User: The target is a TerD domain-containing protein: MGVTLAKGGNVSLSKAAPNLTQVLVGLGWDARSTTGAPFDLDASALVCSSGRVLGDEWFVFYNQLKSPDGSIEHTGDNLTGEGDGDDESLLVDLSKVPAHCDKIVFPVSIHMADERGQTFGQVSNAFIRVVNQADGQELARYDLSEDASTETAMIFGELYRYQGEWKFRAVGQGYASGLRGIALDFGVNVS
The starting binder is a nanobody: EVQLLESGGGEVQPGGSLRLSCAASGFNFRIHIMSWYRQAPGKQREWVSTIKTGGSTNYAESVKGRFTISRDNAKNTLYLQMSSLRAEDTAVYYCAKYNLFAKYGYDREEDYDYWGQGTLVTVKP

Computed backbone of the complex, before any changes:
């Protein structure tokens, strides 16, 4: 295993894997309904410069599975079987990410949370991990331990550029505004 | 304001073809899933076809192999190419914009937040 991070921690992926180009960002959770309504969680990516998406097509989610250049791809259904640990994953080709992109943010959101009375307070074993696609080695991991009883979406982590390197940061920031609110905060025109 | 403007309807003989267009404006067309619905006289509106942002398509069983949905993101236009038309295809055809955050199925009218006025297709006896 690579580095397990605490909230707010970071690690250089480029130093851990000097020829790194392609990563898998795996996200997972265990969500239980005490009322019988199933949980439907979704992982997304926001490809940003200076806190705003590069354009609306750089919001990668369940209704827009690829970035315009193919650098980010939501695999969606690589979870056809149980037991691999990741519930959803995104593929990132770091060599294709535009030079002016400084950050890729990875939220997870609960679909129809308000209607179903669901929050991250009912979600356990949530994690984000970064895997080198070339050899399958986990480079970084963050296990979320947040009390999120009012939040319906959370930014789990981010990939970012710093001084010529790609780094990963454990974020763990919750939102009551759901995926729409996160998208708006990062400048997506959600009309 | 969001607008969806259908055109291309008309009268056609059985076995004939028509191409419908839907000019879209007032929203970011290229990031939205788009669908065609239709409503025959005396019937409920029914789903016909969907095209996703990446270009993948789905069709109602009754139109598979006869209808082709397509989009031109540079022109903000949705199309429906209809061939081998039958009397049961007579209906008003609607262009519909899927809510950006809807998820569970394209045959749920409540998941569409904007609709065009419709264009009439009549297949003559």
């Amino acid at each position: 295993m690579g580095v397990t991070l605490a909230k707010g921690g970071n690690v250089s992926l480029s130093k851990a894997a000097p020829n790194l180009t392609q990563v898998l960002v795996g996200l997972g959770w265990d969500a239980r309904s005490t009322t019988g309504a199933p949980f439907d969680l979704d992982a997304s990516a926001l490809v940003c410069s200076s806190g705003r998406v590069l354009g609306d097509e750089w919001f990668v989610f369940y209704n827009q599975l690829k970035s315009p250049d193919g650098s980010i791809e939501h695999t969606g259904d690589n979870l056809t079987g149980e037991g691999d640990g990741d519930d959803e994953s995104l593929l990132v080709d770091l060599s294709k990410v535009p030079a002016h992109c400084d950050k890729i943010v990875f939220p997870v959101s609960i679909h129809m949370a308000d209607e179903r009375g669901q929050t991250f307070g009912q979600v356990s074993n949530a994690f984000i991990r970064v895997v080198n696609q070339a050899d399958g080695q986990e480079l970084a991991r963050y296990d979320l331990s947040e009390d999120a009883s009012t939040e319906t979406a959370m930014i789990f982590g981010e990939l970012y550029r710093y001084q010529g390197e790609w780094k990963f940061r454990a974020v763990g920031q919750g939102y009551a505004s759901g995926l729409r609110g996160i998208a708006l905060d990062f400048g997506v025109n959600v009309s | 304001e969001v607008q969806l403007l259908e055109s291309g309807g008309g009268e056609v003989q059985p076995g004939g073809s028509l191409r419908l267009s839907c000019a879209a404006s007032g929203f970011n067309f290229r990031i939205h899933i788009m669908s065609w619905y239709r409503q025959a006289p005396g019937k409920q509106r029914e789903w016909v076809s969907t095209i996703k942002t990446g270009g993948s398509t789905n069709y109602a069983e009754s139109v598979k192999g006869r209808f082709t949905i397509s989009r031109d993101n540079a022109k903000n236009t949705l199309y429906l190419q209809m061939s081998s038309l039958r009397a049961e295809d007579t209906a008003v055809y609607y262009c519909a914009k899927y809510n950006l955050f809807a998820k569970y199925g394209y045959d749920r009218e409540e998941d569409y937040d904007y609709w065009g006025q419709g264009t009439l297709v009549t297949v003559k006896p």
Where do they meet?

Model: The binder's CDR3 reaches a hydrophobic patch around target Phe59, Phe61, Leu179 and Val190, and the acidic pair Asp40 and Asp42. CDR1 lies against target Asp56 and Glu57, and all three CDRs meet target Asn63. Numbering is sequential along each chain, not by an antibody scheme. All structures and binding effects here are computed predictions, not laboratory measurements.

User: Binder Ile33 rests against target Asn63, to which the backbone of binder Ala102 hydrogen-bonds. Would I33R+A102G change binding?

Model: Yes, predicted binding is far weaker, and no reliable arrangement of the complex emerges. This variant alone cannot separate the two mutations. Neither is kept.

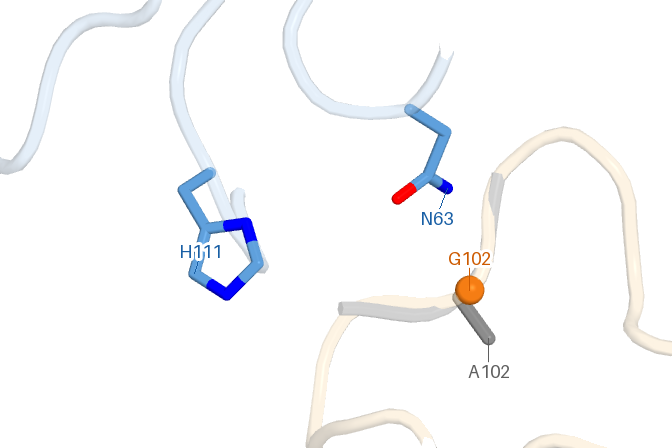
A102G is shown near target Asn63 and His111, with the old side chain gray, the new one orange and target residues blue. Throughout, dashed lines are the polar contacts of just the one model drawn; the text follows the consensus of the predictions, so the two can differ.

User: In CDR3, Lys97 grazes target Ser191, while Lys103 forms salt bridges with target Asp40 and Asp42 and lies against Tyr62 and His111. Is K97S+K103N bad news?

Model: Yes, predicted binding falls sharply, with no dependable placement. Losing positive charge beside the aspartates is a plausible cause, though either mutation could contribute.

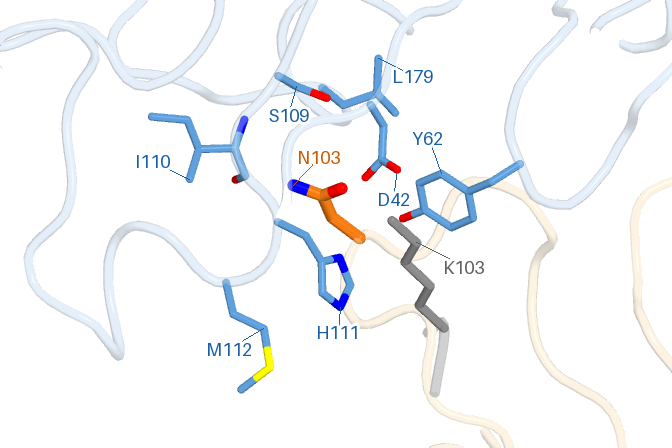
K103N is overlaid on the earlier design's pose, near target Asp42, Tyr62 and His111.

User: Asn28 in CDR1 hydrogen-bonds to target Asp56. Does the binder attach better after N28V?

Model: No, it is predicted to attach about as before. Valine rests against target Asp56 and Asn189, perhaps offsetting the lost hydrogen bond. The starting design remains the running best.

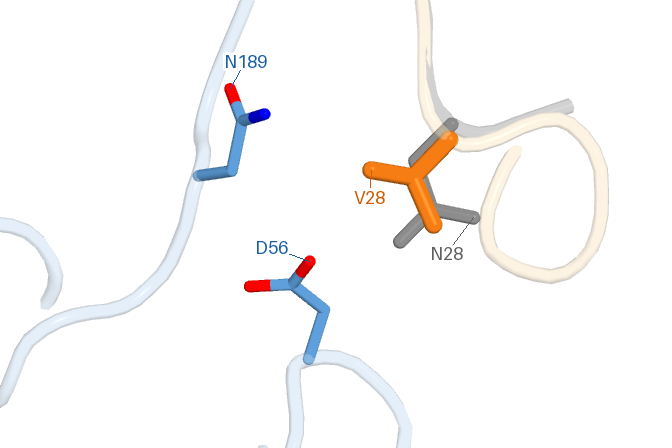
N28V is shown with target Asp56 and Asn189.

User: Binder Phe101 nestles among target Phe59, Phe61, Leu179, Arg180 and Val190. Binder Tyr104 hydrogen-bonds to target Asp40 and Arg116 and touches His111. Would F101I+Y104S change binding?

Model: Yes, modelled binding is much weaker, and the binder's position becomes uncertain. Removing both aromatic rings probably strips away much of CDR3's packing, but their shares are unresolved.

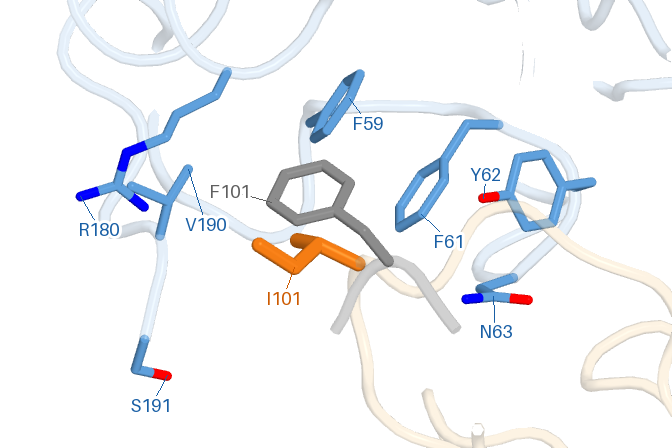
F101I is shown near target Phe59, Phe61, Arg180 and Val190.

User: Is I33R alone, replacing the CDR1 isoleucine against target Asn63, bad news?

Model: Yes, predicted binding is far weaker, without a credible docking. A long, charged arginine may not fit where the compact isoleucine sits. This mutation could account for the loss with I33R+A102G, leaving glycine's effect unknown.

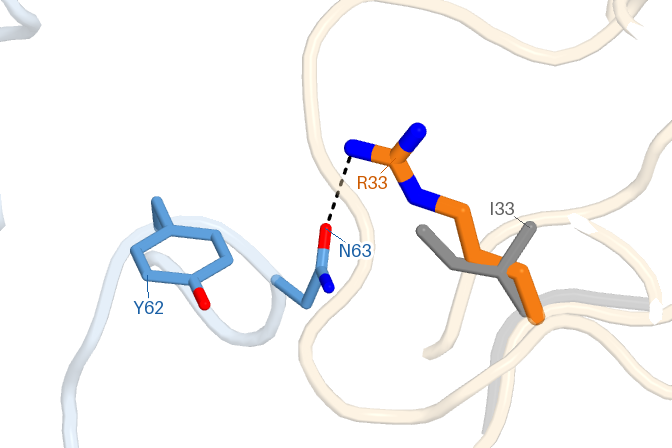
I33R is shown with target Tyr62 and Asn63.

User: Lys52 in CDR2 has no consistent target contact. Does the binder attach better after K52R?

Model: Yes, it is predicted to attach better, and K52R joins the running best. Arginine makes no consistent contact either, but binder Asn28 gains packing against target Asn189 and a backbone-to-backbone hydrogen bond with Ser191. The benefit may be indirect; the contacts do not show how it arises.

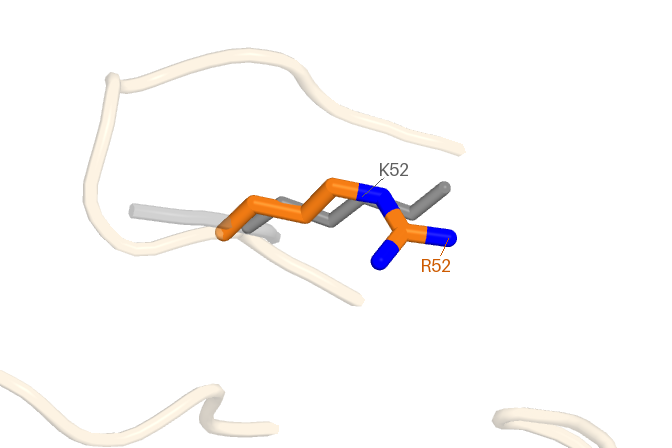
K52R is shown with no target residue close enough to draw.

User: Phe27 in CDR1 only brushes target Ser191. Would F27G bind differently from the running best?

Model: Yes, more strongly in the prediction, so F27G is carried forward with K52R. Glycine just skims target Asn189. Binder Lys97 gains a hydrogen bond to the backbone of target Ser191, while binder Asn28 loses its contacts with target Asn189 and Ser191. Removing the ring may let the loops settle differently around the target's C-terminal tail.

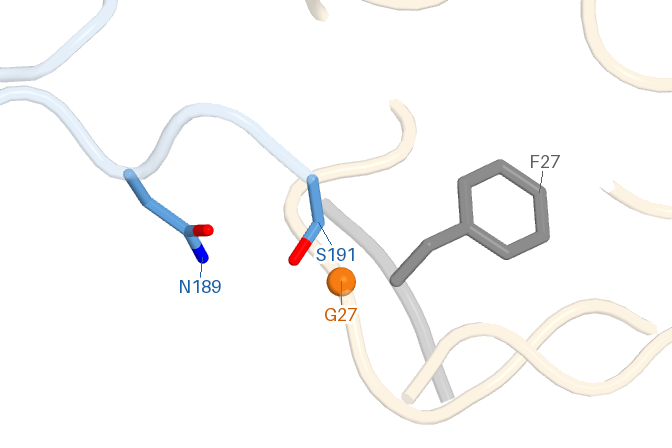
F27G is shown with target Asn189 and Ser191.

User: Binder Asn28 still hydrogen-bonds to target Asp56. Is N28S bad news?

Model: No, neither good nor bad for predicted binding, and the running best stands. Serine keeps that bond, touches target Asn189 and pairs backbones with Ser191. Binder Val2 and His32 also meet target Ser191, and the histidine hydrogen-bonds to the backbone of target Val190. These added contacts bring no clear gain.

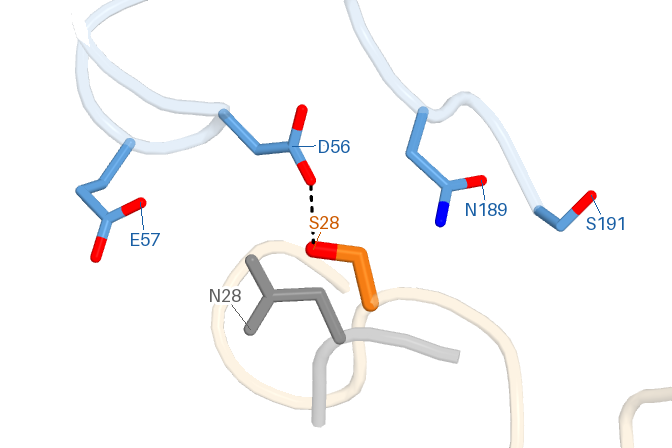
N28S is shown with target Asp56, Glu57, Asn189 and Ser191.

User: Binder Phe101 now lies against target Phe59, Leu179, Arg180 and Val190, its backbone bonded to Tyr62. Does F101Q improve attachment?

Model: No, the binder is predicted to attach far less well and finds no convincing position. Polar glutamine is probably a poor substitute for a large ring in this hydrophobic patch.

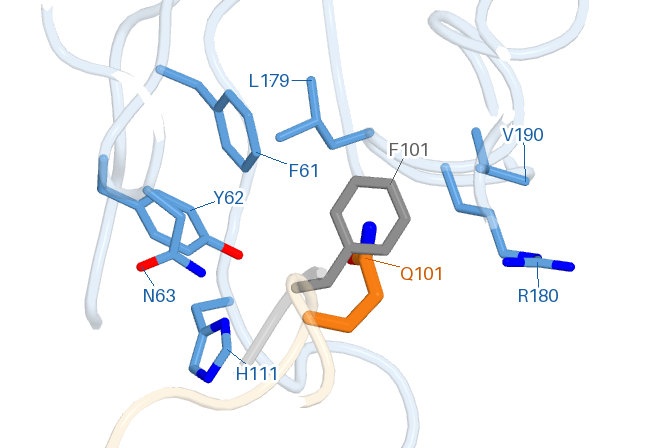
F101Q is overlaid on the earlier design's pose, near target Phe61, Leu179, Arg180 and Val190.

User: Tyr98 in CDR3 hardly reaches target Asn63. Would Y98R change binding?

Model: No, predicted binding is essentially unchanged, so tyrosine stays. Arginine hydrogen-bonds to target Asn63, but that may only repay the cost of displacing water and restraining a flexible side chain.

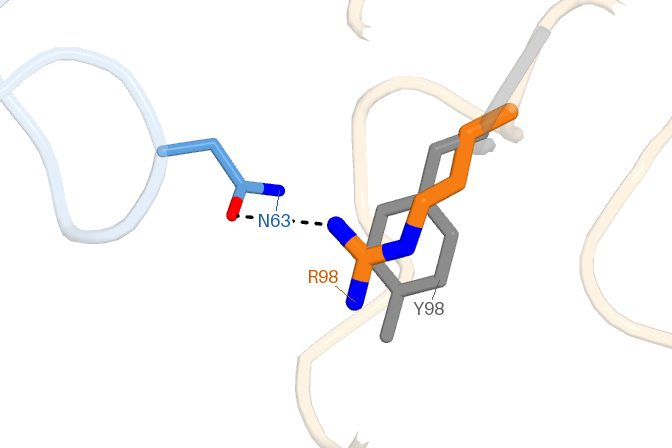
Y98R is shown with target Asn63.

User: Binder Lys97 hydrogen-bonds to the backbone of target Ser191. Is K97N bad news?

Model: Yes, computed binding drops steeply, leaving no trustworthy complex. Asparagine is shorter and neutral, so it probably cannot hold the end of the target chain as lysine does. The earlier K97S may share that problem.

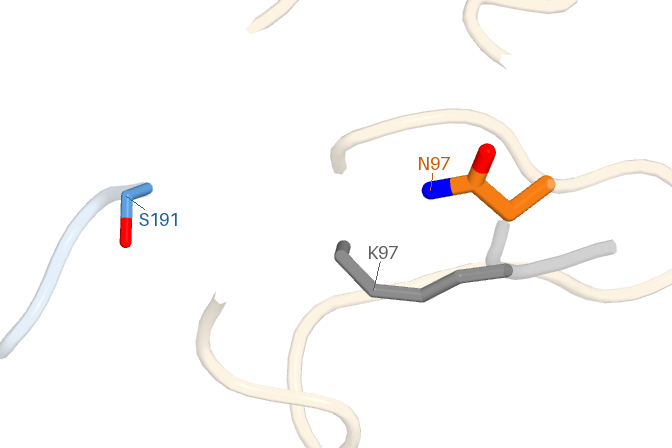
K97N is shown with target Ser191.

User: Binder Lys103 bridges target Asp40 and Asp42. Does the binder attach better after K103R?

Model: No, it is predicted to attach less well. Arginine keeps the salt bridge to target Asp42 and the packing against Tyr62 and His111, but loses Asp40. Charge alone seems insufficient: lysine's compact tip may fit between the aspartates better than arginine's broad, flat one.

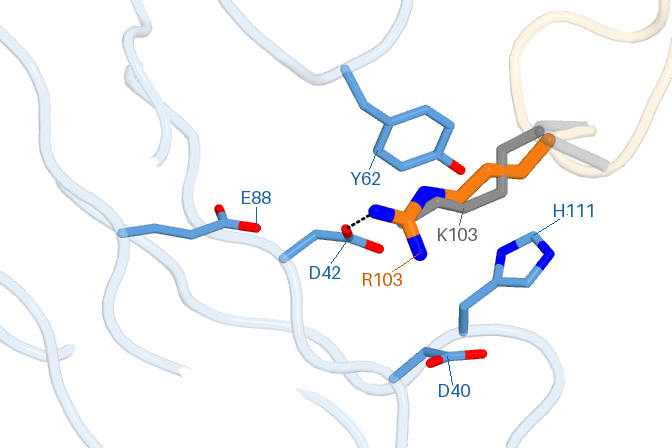
K103R is shown near target Asp40, Asp42, Tyr62 and His111.

User: In CDR3, Leu100 touches target Phe61 and Val190, and Tyr104 now rests on target His111 and Met112. Would L100F+Y104Q change binding?

Model: No, modelled binding is about the same, and neither is kept. Binder Phe100 retains the backbone bond to target Asn63 and extends its packing to Phe59 and Val188, while binder Gln104 only grazes target Met112 and Arg116. Binder His32 and Lys97 gain contacts with target Ser191. A gain at one position may offset a loss at the other, but neither mutation is tested alone.

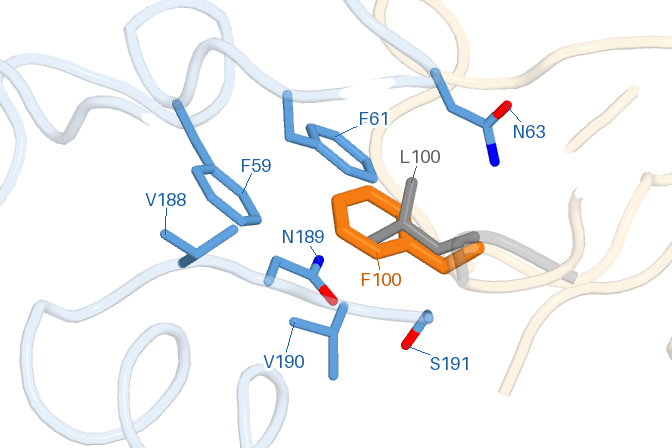
L100F is shown near target Phe59, Phe61, Val188 and Val190.

User: Binder Ala102 hydrogen-bonds through its backbone to target Asn63. Is A102Q bad news?

Model: Yes, predicted binding is weaker. The backbone bond survives, and CDR1 even gains contacts with target Asp56, Glu57 and Ser191, so the contacts do not explain the loss. This stretch of CDR3 may accommodate a small side chain more easily.

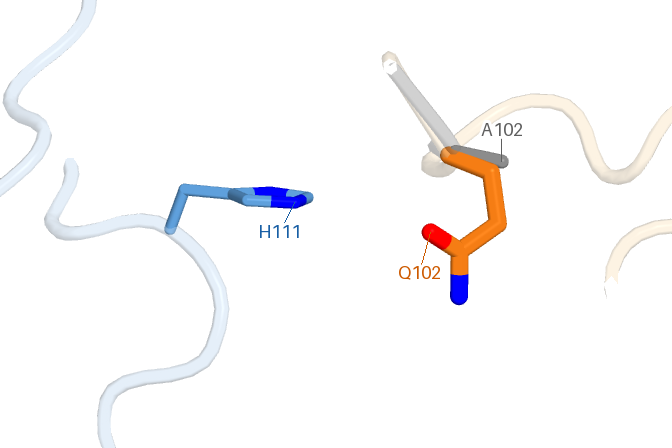
A102Q is shown with target His111.

User: Does the binder attach better after F101S, replacing the ring against target Phe59, Leu179, Arg180 and Val190?

Model: No, expected attachment is far weaker, with no well-defined binding position. Small, polar serine probably leaves the patch uncovered, consistent with the losses in the other variants lacking this ring.

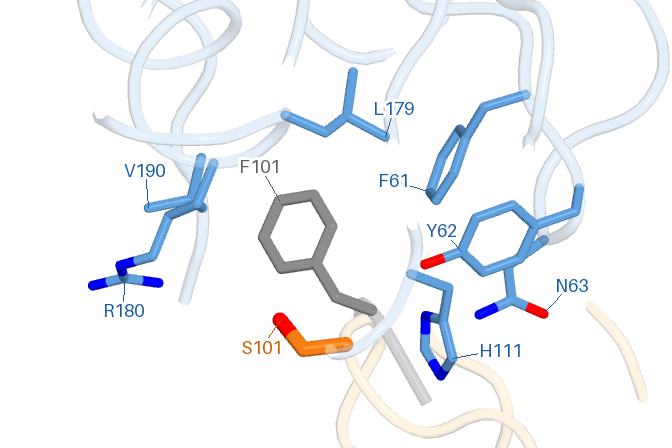
F101S is overlaid on the earlier design's pose, near target Phe61, Leu179, Arg180 and Val190.

User: In CDR1, Asn28 hydrogen-bonds to target Asp56, and Arg30 forms a salt bridge with target Glu57. Would N28S+R30K change binding?

Model: Yes, predicted binding is stronger, and both join the running best. Binder Lys30 keeps the salt bridge, while Ser28, Val2 and His32 make the contacts seen with N28S alone. Since that variant makes little difference, R30K appears to matter, by itself or together with serine. The contacts do not reveal why.

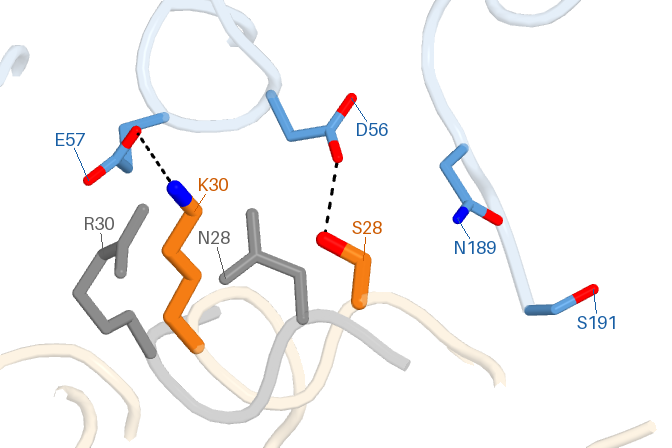
N28S+R30K is shown with target Asp56, Glu57, Asn189 and Ser191.

User: Which design is best overall?

Model: The one carrying F27G+N28S+R30K+K52R, which has a confidently modelled interface and is predicted to bind far better than the start: EVQLLESGGGEVQPGGSLRLSCAASGGSFKIHIMSWYRQAPGKQREWVSTIRTGGSTNYAESVKGRFTISRDNAKNTLYLQMSSLRAEDTAVYYCAKYNLFAKYGYDREEDYDYWGQGTLVTVKP

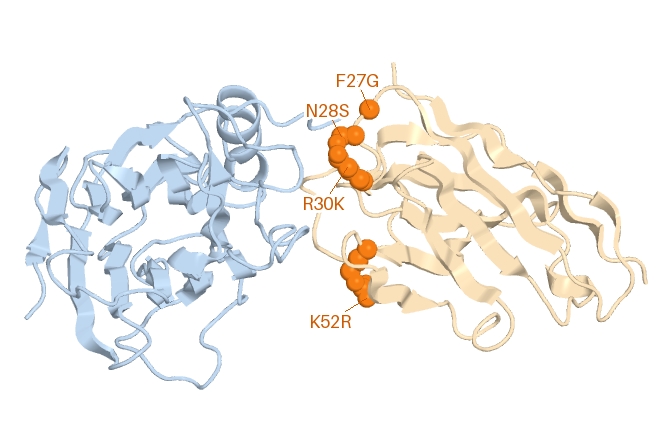
The final complex is shown with the target pale blue, the binder pale orange and side chains that differ from the start as orange spheres.

User: What does this target want from a binder?

Model: The predictions favor preserving the binder's CDR3 core: aromatic Phe101 on the hydrophobic patch, Lys103 between target Asp40 and Asp42, and long, positive Lys97 reaching target Ser191. Around target Asn63, they favor the binder's compact Ile33 and small Ala102.

The predicted gains come from outside that core, through binder Gly27, Arg52, and Ser28 with Lys30, the latter pair facing target Asp56 and Glu57. Binder positions 28 and 98 tolerate the changes tried, as do 100 and 104 when changed together. The predictions argue against polar replacements at 101, short neutral ones at 97, arginine at 33 or 103, and glutamine at 102, and they show that extra contacts alone are no assurance of improvement.